Side-chain swaps in a nanobody against a DUF6306 protein

The target is a DUF6306 domain-containing protein from Pseudomonadales.

Target sequence: MTTPQSPLNTPEGQAQLLQDLLSAERAGAKVAGESLQQPCTPEQRQLLEQVRQGEIESCKLLLNCLQHLGLEPNKDTGAFYGKAMAIESLDERLPFIDRGQQWVIRKLREYLPGCQDPLLRSELQRMLLIHEENSAASHA

Starting nanobody, numbered sequentially along the chain: EVKLVESGGGLVQPGGSLRLSCAASGSSLRLYYIGWYRQTPGKQRDLVADILTNGSTAYGDSVKGRFTISRDNTKNTVYLQMNSLKPEDTAVYYCYGSLPGSSGYWGQGTQVTVSS

Computed backbone of the complex, before any changes:
Amino acid sequence: MTTPQSPLNTPEGQAQLLQDLLSAERAGAKVAGESLQQPCTPEQRQLLEQVRQGEIESCKLLLNCLQHLGLEPNKDTGAFYGKAMAIESLDERLPFIDRGQQWVIRKLREYLPGCQDPLLRSELQRMLLIHEENSAASHA
Amino acid sequence: EVKLVESGGGLVQPGGSLRLSCAASGSSLRLYYIGWYRQTPGKQRDLVADILTNGSTAYGDSVKGRFTISRDNTKNTVYLQMNSLKPEDTAVYYCYGSLPGSSGYWGQGTQVTVSS
């Protein structure tokens, strides 16, 4: 039985996914870093630092994927940054950040089963693990 | 520099079992992504199974329930246990290893032939 090829597994879909993820991770790292400049409970600080570290590592993983494919990384941060920072309360901003984490998790879970490139699998499975751990920490 | 060496291939009857090993020299595999890929003539390499440092695994659809990937850090080796082998499992099996953020390495491959 053959599985239909996902639009994400075409070269064009793969490139767009990696670029969209990079824009999101860049925005997420910036949001987490700026959130740490506000008064935080110890628990909020720990979570934001863990998220920030994961977003930064994820950017590096995505850049390696793009280089591997011979693609130029975009410099876009998208709309996530503005939307997240418009939420003044950290109590409300943190769930919004986690919804962004969940979006990344869904995209990676959709993409990875059809991915046959071992470097992309290595990088993106590491990225997925990072986001799963950080999203789990958001609910602890 | 890491060098990956596969072993354990051979000729086996349908329904039989083999265990492939991917051993490393030059560096510990503890932090490595390790994947087994297989290739038949005229086709691209397909994922068979892979394993992360935390023990998370994934399997290609055609091998789920029959193959098991495992990691033994004390022996610096990753194993692929292949049970209930079928003729369509005949292929050259390659080990791929990489540290996240870096380039990866392929082994030379080991032939598995499943035939009556």
């Amino acid at each position: 039985m053959t599985t239909p090829q996902s639009p994400l597994n075409t070269p064009e879909g793969q490139a767009q996914l990696l670029q969209d993820l990079l824009s999101a991770e860049r925005a997420g790292a910036k949001v987490a870093g700026e959130s740490l400049q506000q008064p935080c409970t110890p628990e909020q600080r720990q979570l934001l630092e863990q998220v920030r570290q994961g977003e930064i590592e994820s950017c590096k993983l995505l850049l390696n994927c793009l280089q591997h494919l011979g693609l130029e990384p975009n410099k876009d941060t998208g709309a996530f940054y503005g939307k997240a920072m418009a939420i003044e309360s950290l109590d409300e901003r943190l769930p919004f950040i986690d919804r962004g984490q969940q979006w990344v998790i869904r995209k990676l879970r959709e993409y990875l089963p059809g991915c046959q490139d071992p470097l992309l699998r290595s990088e993106l499975q590491r990225m997925l693990l990072i986001h799963e751990e950080n999203s789990a920490a958001s609910h602890a | 520099e890491v060098k990956l060496v596969e072993s354990g291939g051979g000729l086996v009857q349908p329904g039989g079992s083999l265990r492939l090993s991917c051993a490393a020299s030059g560096s510990s595999l503890r932090l490595y992504y390790i994947g087994w890929y297989r290739q038949t003539p005229g086709k691209q390499r397909d994922l068979v199974a892979d394993i992360l440092t935390n023990g998370s695994t994934a399997y290609g659809d055609s091998v789920k329930g029959r193959f098991t990937i495992s990691r033994d850090n004390t022996k610096n080796t990753v194993y692929l246990q292949m049970n209930s082998l079928k003729p369509e499992d005949t292929a050259v099996y390659y080990c791929y290893g990489s540290l996240p953020g870096s380039s990866g390495y392929w082994g030379q491959g080991t032939q598995v032939t499943v035939s009556s």

All structures and binding outcomes here are predictions, with no affinity measurements behind them.

The first design swaps proline 100 to tyrosine and glycine 101 to tryptophan in the nanobody's CDR3 loop. Pro100 rests on the target's Arg126, and the Gly101 backbone hydrogen-bonds to its Glu123. Predicted affinity is far lower, and no reliable complex emerges. Large rings may crowd the helical surface or distort the loop, though the swaps cannot be judged separately.

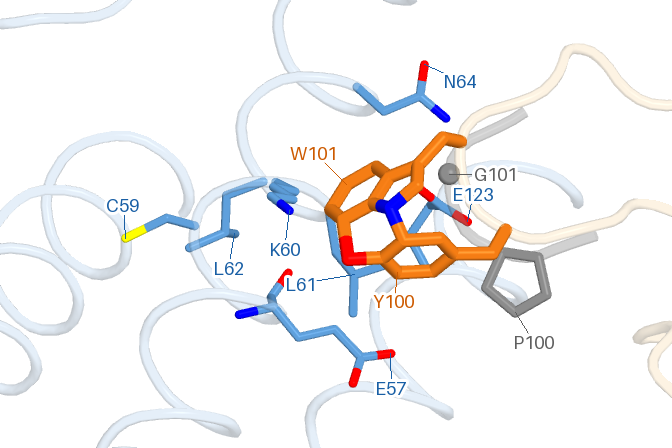
Tyr100 and Trp101 overlaid on the earlier pose near the target's Leu61, Asn64 and Glu123, with old side chains gray, new ones orange and target residues blue. These views use one predicted model apiece and draw its polar contacts as dashes; only those that persist from model to model count as bonds in the text.

The next design changes serine 98 to histidine in CDR3, where the serine hydrogen-bonds to the target's Ser122. It is predicted to bind better and becomes the best design so far. His98 keeps that bond and also packs against the target's Leu119, Ser122 and Glu123. The nanobody's Tyr96 gains contact with Leu119, while its Asn54 leaves the target's Leu129. The histidine ring probably helps by covering more helix while still offering a polar nitrogen.

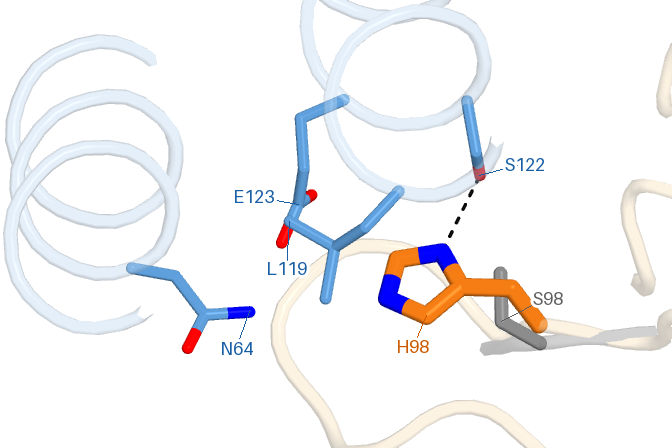
Serine 98 to histidine, beside the target's Leu119, Ser122 and Glu123.

From there, a design swaps tyrosine 96 to methionine and histidine 98 to serine. Tyr96, in CDR3, lies against the target's Pro118 and Leu119, next to the patch His98 covers. The predicted effect is strongly negative, and the docking becomes uncertain. Removing both rings may leave too little support on this helix.

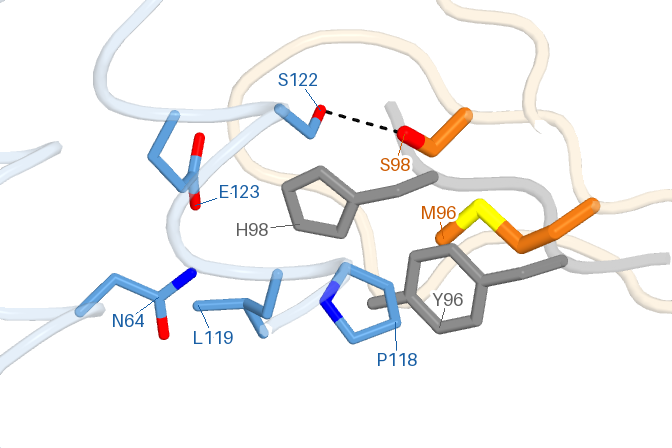
Met96 and Ser98 with the target's Pro118, Leu119, Ser122 and Glu123.

Another design pairs alanine 58 to serine with histidine 98 to serine. Ala58, in CDR2, only grazes the target's Arg121, whereas His98 both packs and hydrogen-bonds. The modelled interaction gets weaker. Ser58 brushes the target's Arg121 and Gln125, and Ser98 retains only the bond to Ser122. Losing the histidine's packing is the likely cause, since that reverses the earlier gain.

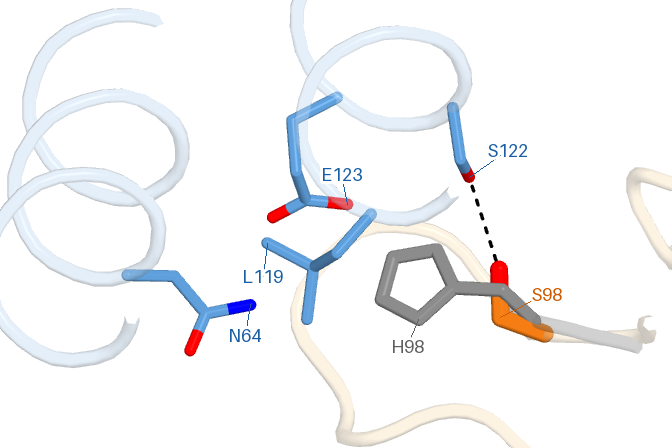
Histidine 98 to serine, near the target's Leu119, Ser122 and Glu123.

Swapping tyrosine 96 to alanine removes the ring that lies on the target's Pro118 and Leu119. Predicted affinity is about the same, and the swap is not kept. Ala96 touches only Pro118, but the nanobody's Tyr32, Tyr33 and Tyr37 pick up the target's Arg126, Pro118 and Gln116, respectively. These contacts may compensate, and the ring at 96 appears dispensable while His98 is present.

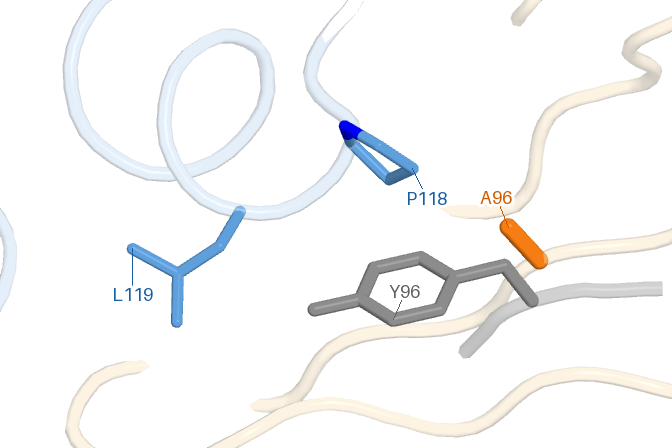
Tyrosine 96 to alanine, opposite the target's Pro118 and Leu119.

The following design combines tyrosine 96 to asparagine with proline 100 to alanine, altering the residues that meet the target's Pro118, Leu119 and Arg126. It is predicted to bind much worse, with no dependable binding mode. A polar amide may suit the nonpolar Pro118 and Leu119 poorly, or the loop may need proline's rigidity.

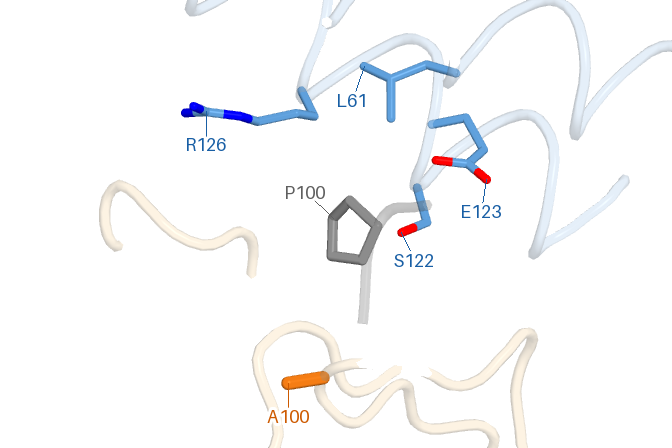
Proline 100 to alanine, overlaid on the earlier pose near the target's Glu123 and Arg126.

In CDR1, a design changes tyrosine 33 to glutamine. The tyrosine sits against the target's Arg121 and Ser122. The modelled interaction is essentially unchanged, so Tyr33 stays. Gln33 hydrogen-bonds to both the side chain and backbone of Ser122. The nanobody's Asp50 gains a bond to the target's Gln125 and its Asn54 regains Leu129, but its Leu47 loses a backbone bond to the target's Gln116. The new interactions seem to balance the lost ones.

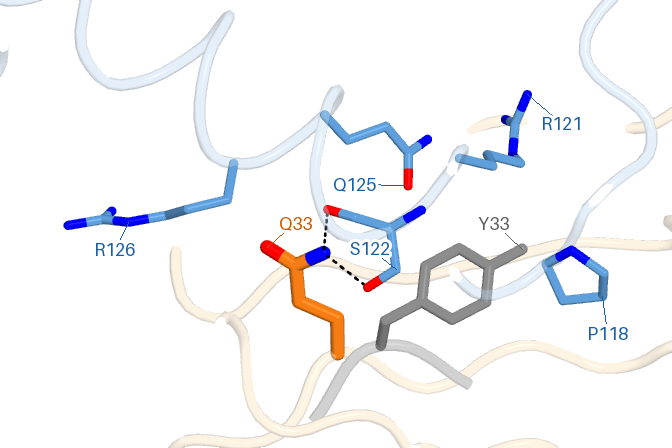
Tyrosine 33 to glutamine, beside the target's Arg121, Ser122 and Gln125.

Next comes histidine 98 to methionine, replacing the ring that covers the target's Leu119, Ser122 and Glu123. This is expected to reduce affinity sharply, and the nanobody finds no convincing placement. Methionine is similar in size but flexible and a poor hydrogen-bond partner, which suggests that bulk alone is insufficient here.

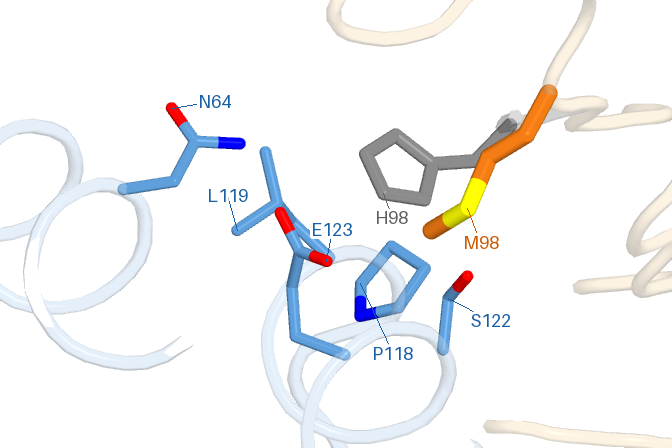
Histidine 98 to methionine, overlaid on the earlier pose by the target's Leu119, Ser122 and Glu123.

A further design swaps aspartate 50 to alanine and proline 100 to leucine. Asp50, in CDR2, forms a salt bridge with the target's Arg121, and Pro100 meets its Arg126. Predicted affinity is much lower, leaving no trustworthy structure to inspect. Alanine cannot pair with arginine's positive charge, and leucine lacks proline's backbone constraint, so either swap could be responsible.

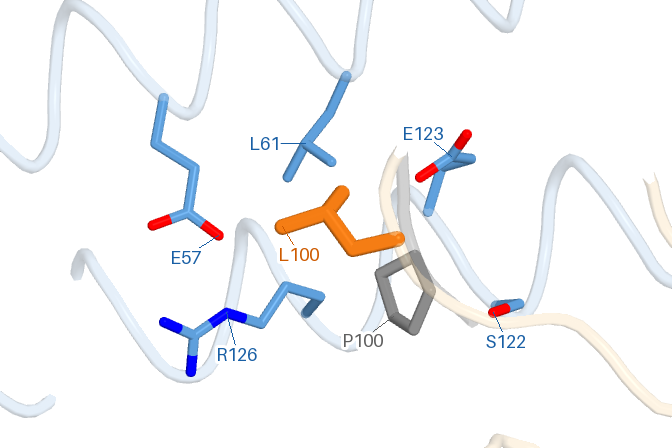
Proline 100 to leucine, overlaid on the earlier pose near the target's Leu61, Glu123 and Arg126.

Serine 28 to threonine is then tried with histidine 98 to threonine. Ser28, in CDR1, makes no lasting contact with the target, while His98 packs around its Ser122 and bonds to it. The predicted effect is large and negative. Thr28 stays clear of the target, and Thr98 touches Ser122 without a hydrogen bond. The nanobody's Tyr96 loses Leu119 and its Gly101 loses the bond to Glu123, although Tyr32 and Asn54 reach the target's Arg126 and Leu129. The short, branched side chain at 98 probably seats CDR3 less well.

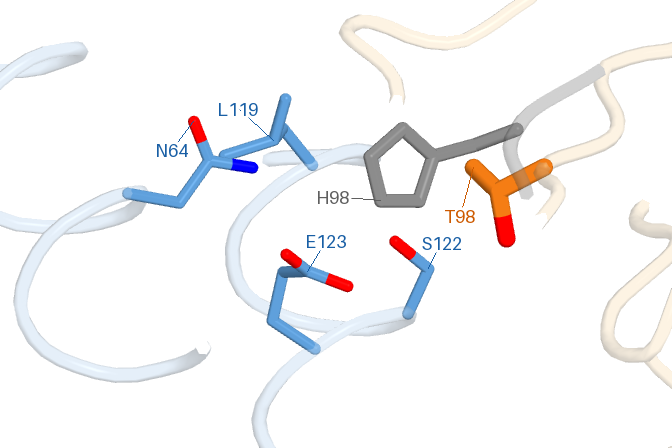
Histidine 98 to threonine, facing the target's Leu119, Ser122 and Glu123.

Glycine 101 to isoleucine adds a side chain where the nanobody's backbone bonds to the target's Glu123. The modelled interaction gets far weaker, and no credible pose results. As with the design carrying tryptophan here, the loop may lack room for bulk or need a bend that glycine adopts easily.

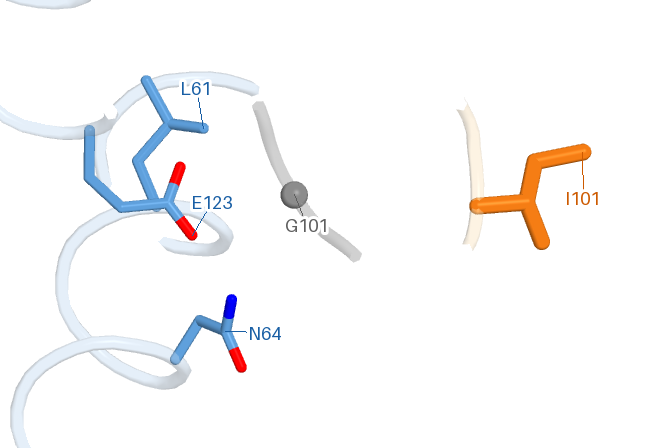
Glycine 101 to isoleucine, overlaid on the earlier pose near the target's Leu61, Asn64 and Glu123.

Another design joins serine 28 to threonine with serine 102 to arginine. Ser28 has no steady partner, while Ser102, in CDR3, bonds through its backbone to the target's Asn64. The pair is expected to enhance affinity, and both swaps join His98 in the best design so far. Thr28 still makes no steady contact, Arg102 keeps the backbone bond, and the nanobody's Tyr32 now lies against the target's Arg126. That contact also appeared in designs that did not improve, so the contacts leave the gain unexplained, and neither swap can be credited alone.

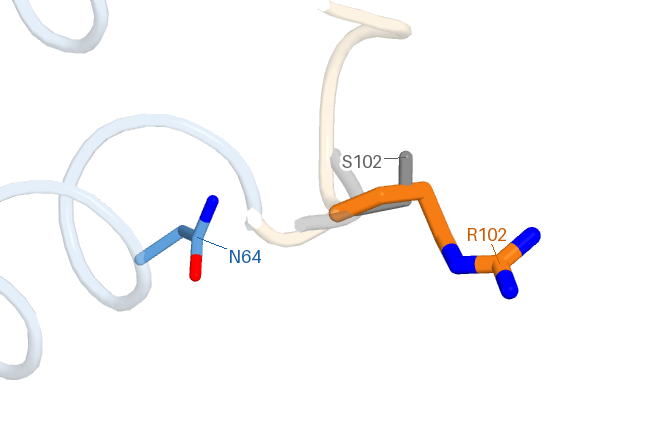
Serine 102 to arginine, next to the target's Asn64.

On this background, a design swaps tyrosine 96 to isoleucine and histidine 98 to methionine, replacing the rings over the target's Pro118, Leu119, Ser122 and Glu123. It is predicted to bind far worse. Ile96 touches only Pro118, and Met98 packs against Pro118, Leu119 and Ser122 with no hydrogen bond. The nanobody's Tyr37 and Asp50 gain bonds to the target's Gln116 backbone and Gln125, but Pro100 loses Arg126 and Arg102 loses Asn64. CDR3 appears to shift, consistent with methionine's poor showing on its own.

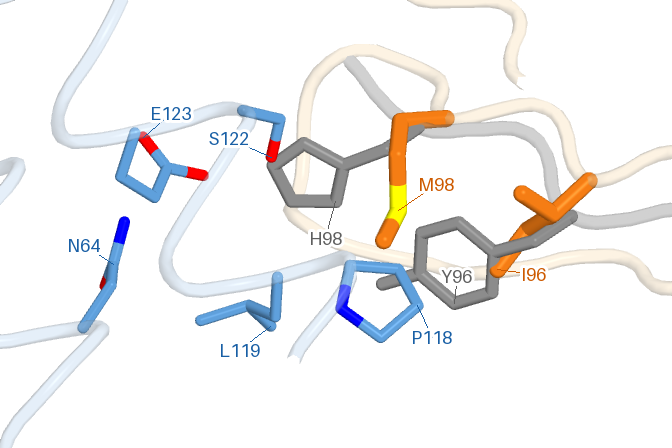
Ile96 and Met98 with the target's Pro118, Leu119, Ser122 and Glu123.

The next design changes tyrosine 32 to histidine and tyrosine 96 to phenylalanine. Tyr32, in CDR1, leans on the target's Arg126, and Tyr96 on its Pro118 and Leu119. Predicted affinity is lower. Phe96 preserves the tyrosine's contacts, whereas His32 only skims the target's Ser122 and Arg126. This points tentatively to position 32, where the larger ring may pack better against arginine.

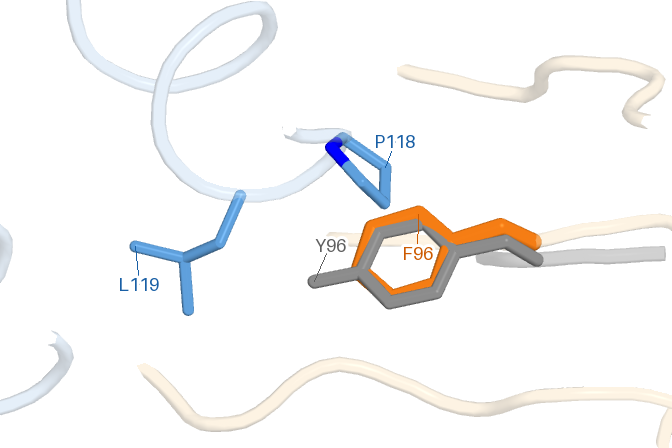
Tyrosine 96 to phenylalanine, against the target's Pro118 and Leu119.

Swapping tyrosine 33 to lysine replaces the ring that contacts the target's Arg121 and Ser122. The predicted effect is severely negative, with no reliable docking. Repulsion between lysine and the target's nearby arginines is a plausible reason.

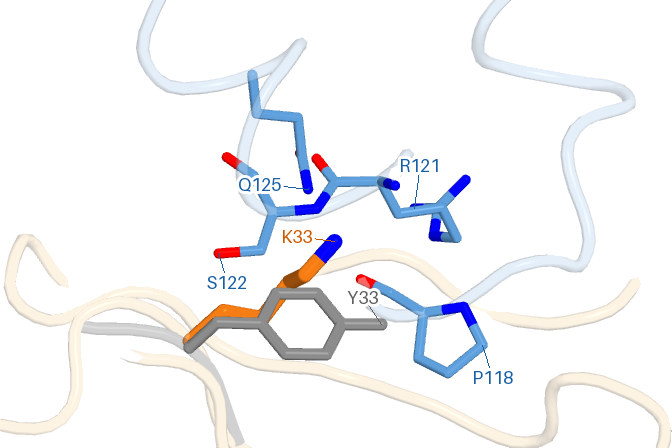
Tyrosine 33 to lysine, overlaid on the earlier pose beside the target's Arg121 and Ser122.

Tyrosine 33 to aspartate puts a negative charge at that same contact with the target's Arg121 and Ser122. It is expected to reduce affinity greatly, and the pose is again uncertain. Since neutral glutamine was tolerated, the site may disfavor either charge, perhaps because burying one costs too much lost hydration.

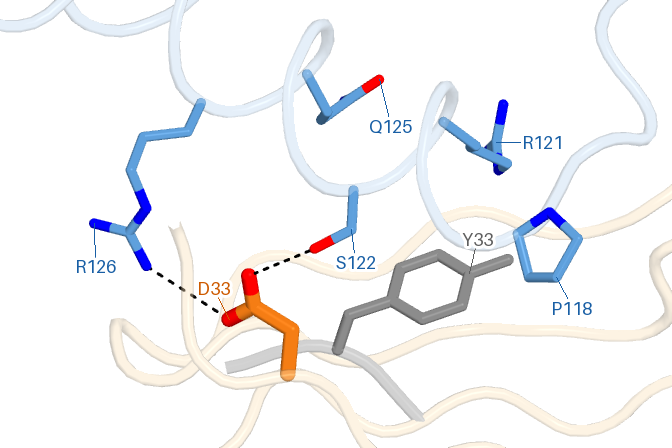
Tyrosine 33 to aspartate, near the target's Arg121, Ser122 and Arg126.

The best design overall carries serine 28 to threonine, serine 98 to histidine and serine 102 to arginine. It is predicted to bind far better than the starting nanobody, and its interface is modelled with confidence.

Final sequence: EVKLVESGGGLVQPGGSLRLSCAASGSTLRLYYIGWYRQTPGKQRDLVADILTNGSTAYGDSVKGRFTISRDNTKNTVYLQMNSLKPEDTAVYYCYGHLPGRSGYWGQGTQVTVSS

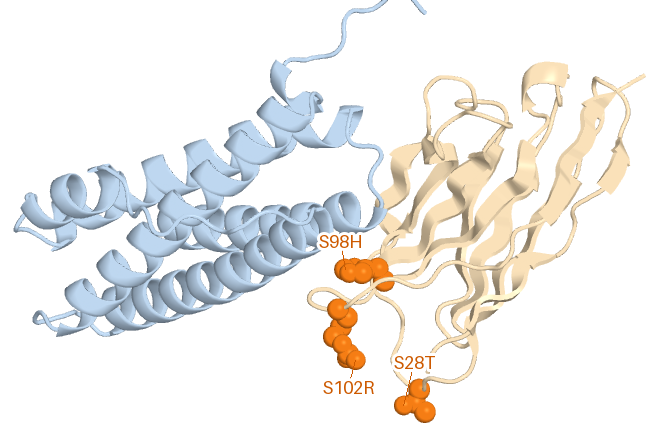
The final complex, with the target pale blue, the nanobody pale orange and the swapped side chains as orange spheres.

The predictions favor a binder that covers the target's helix from Pro118 to Arg126. The clearest preference is histidine at nanobody position 98, combining ring packing with a hydrogen bond to the target's Ser122. Designs with serine, threonine or methionine there fare worse. Position 101 favors glycine, with its backbone bonded to the target's Glu123, and bulk there is best avoided. Position 33 accepts uncharged tyrosine or glutamine, but neither lysine nor aspartate.

Evidence from paired swaps, which is less certain, favors keeping the nanobody's Asp50 opposite the target's Arg121, keeping Pro100 and Tyr32 against Arg126, and including Thr28 and Arg102 together. Position 96 tolerates alanine as well as tyrosine when His98 is present. The nanobody's Tyr37 and Trp106 on the target's Pro118, Leu47 at Gln116 and Arg121, and Leu52 on Gln125 complete the modelled interface, but their preferences remain untested.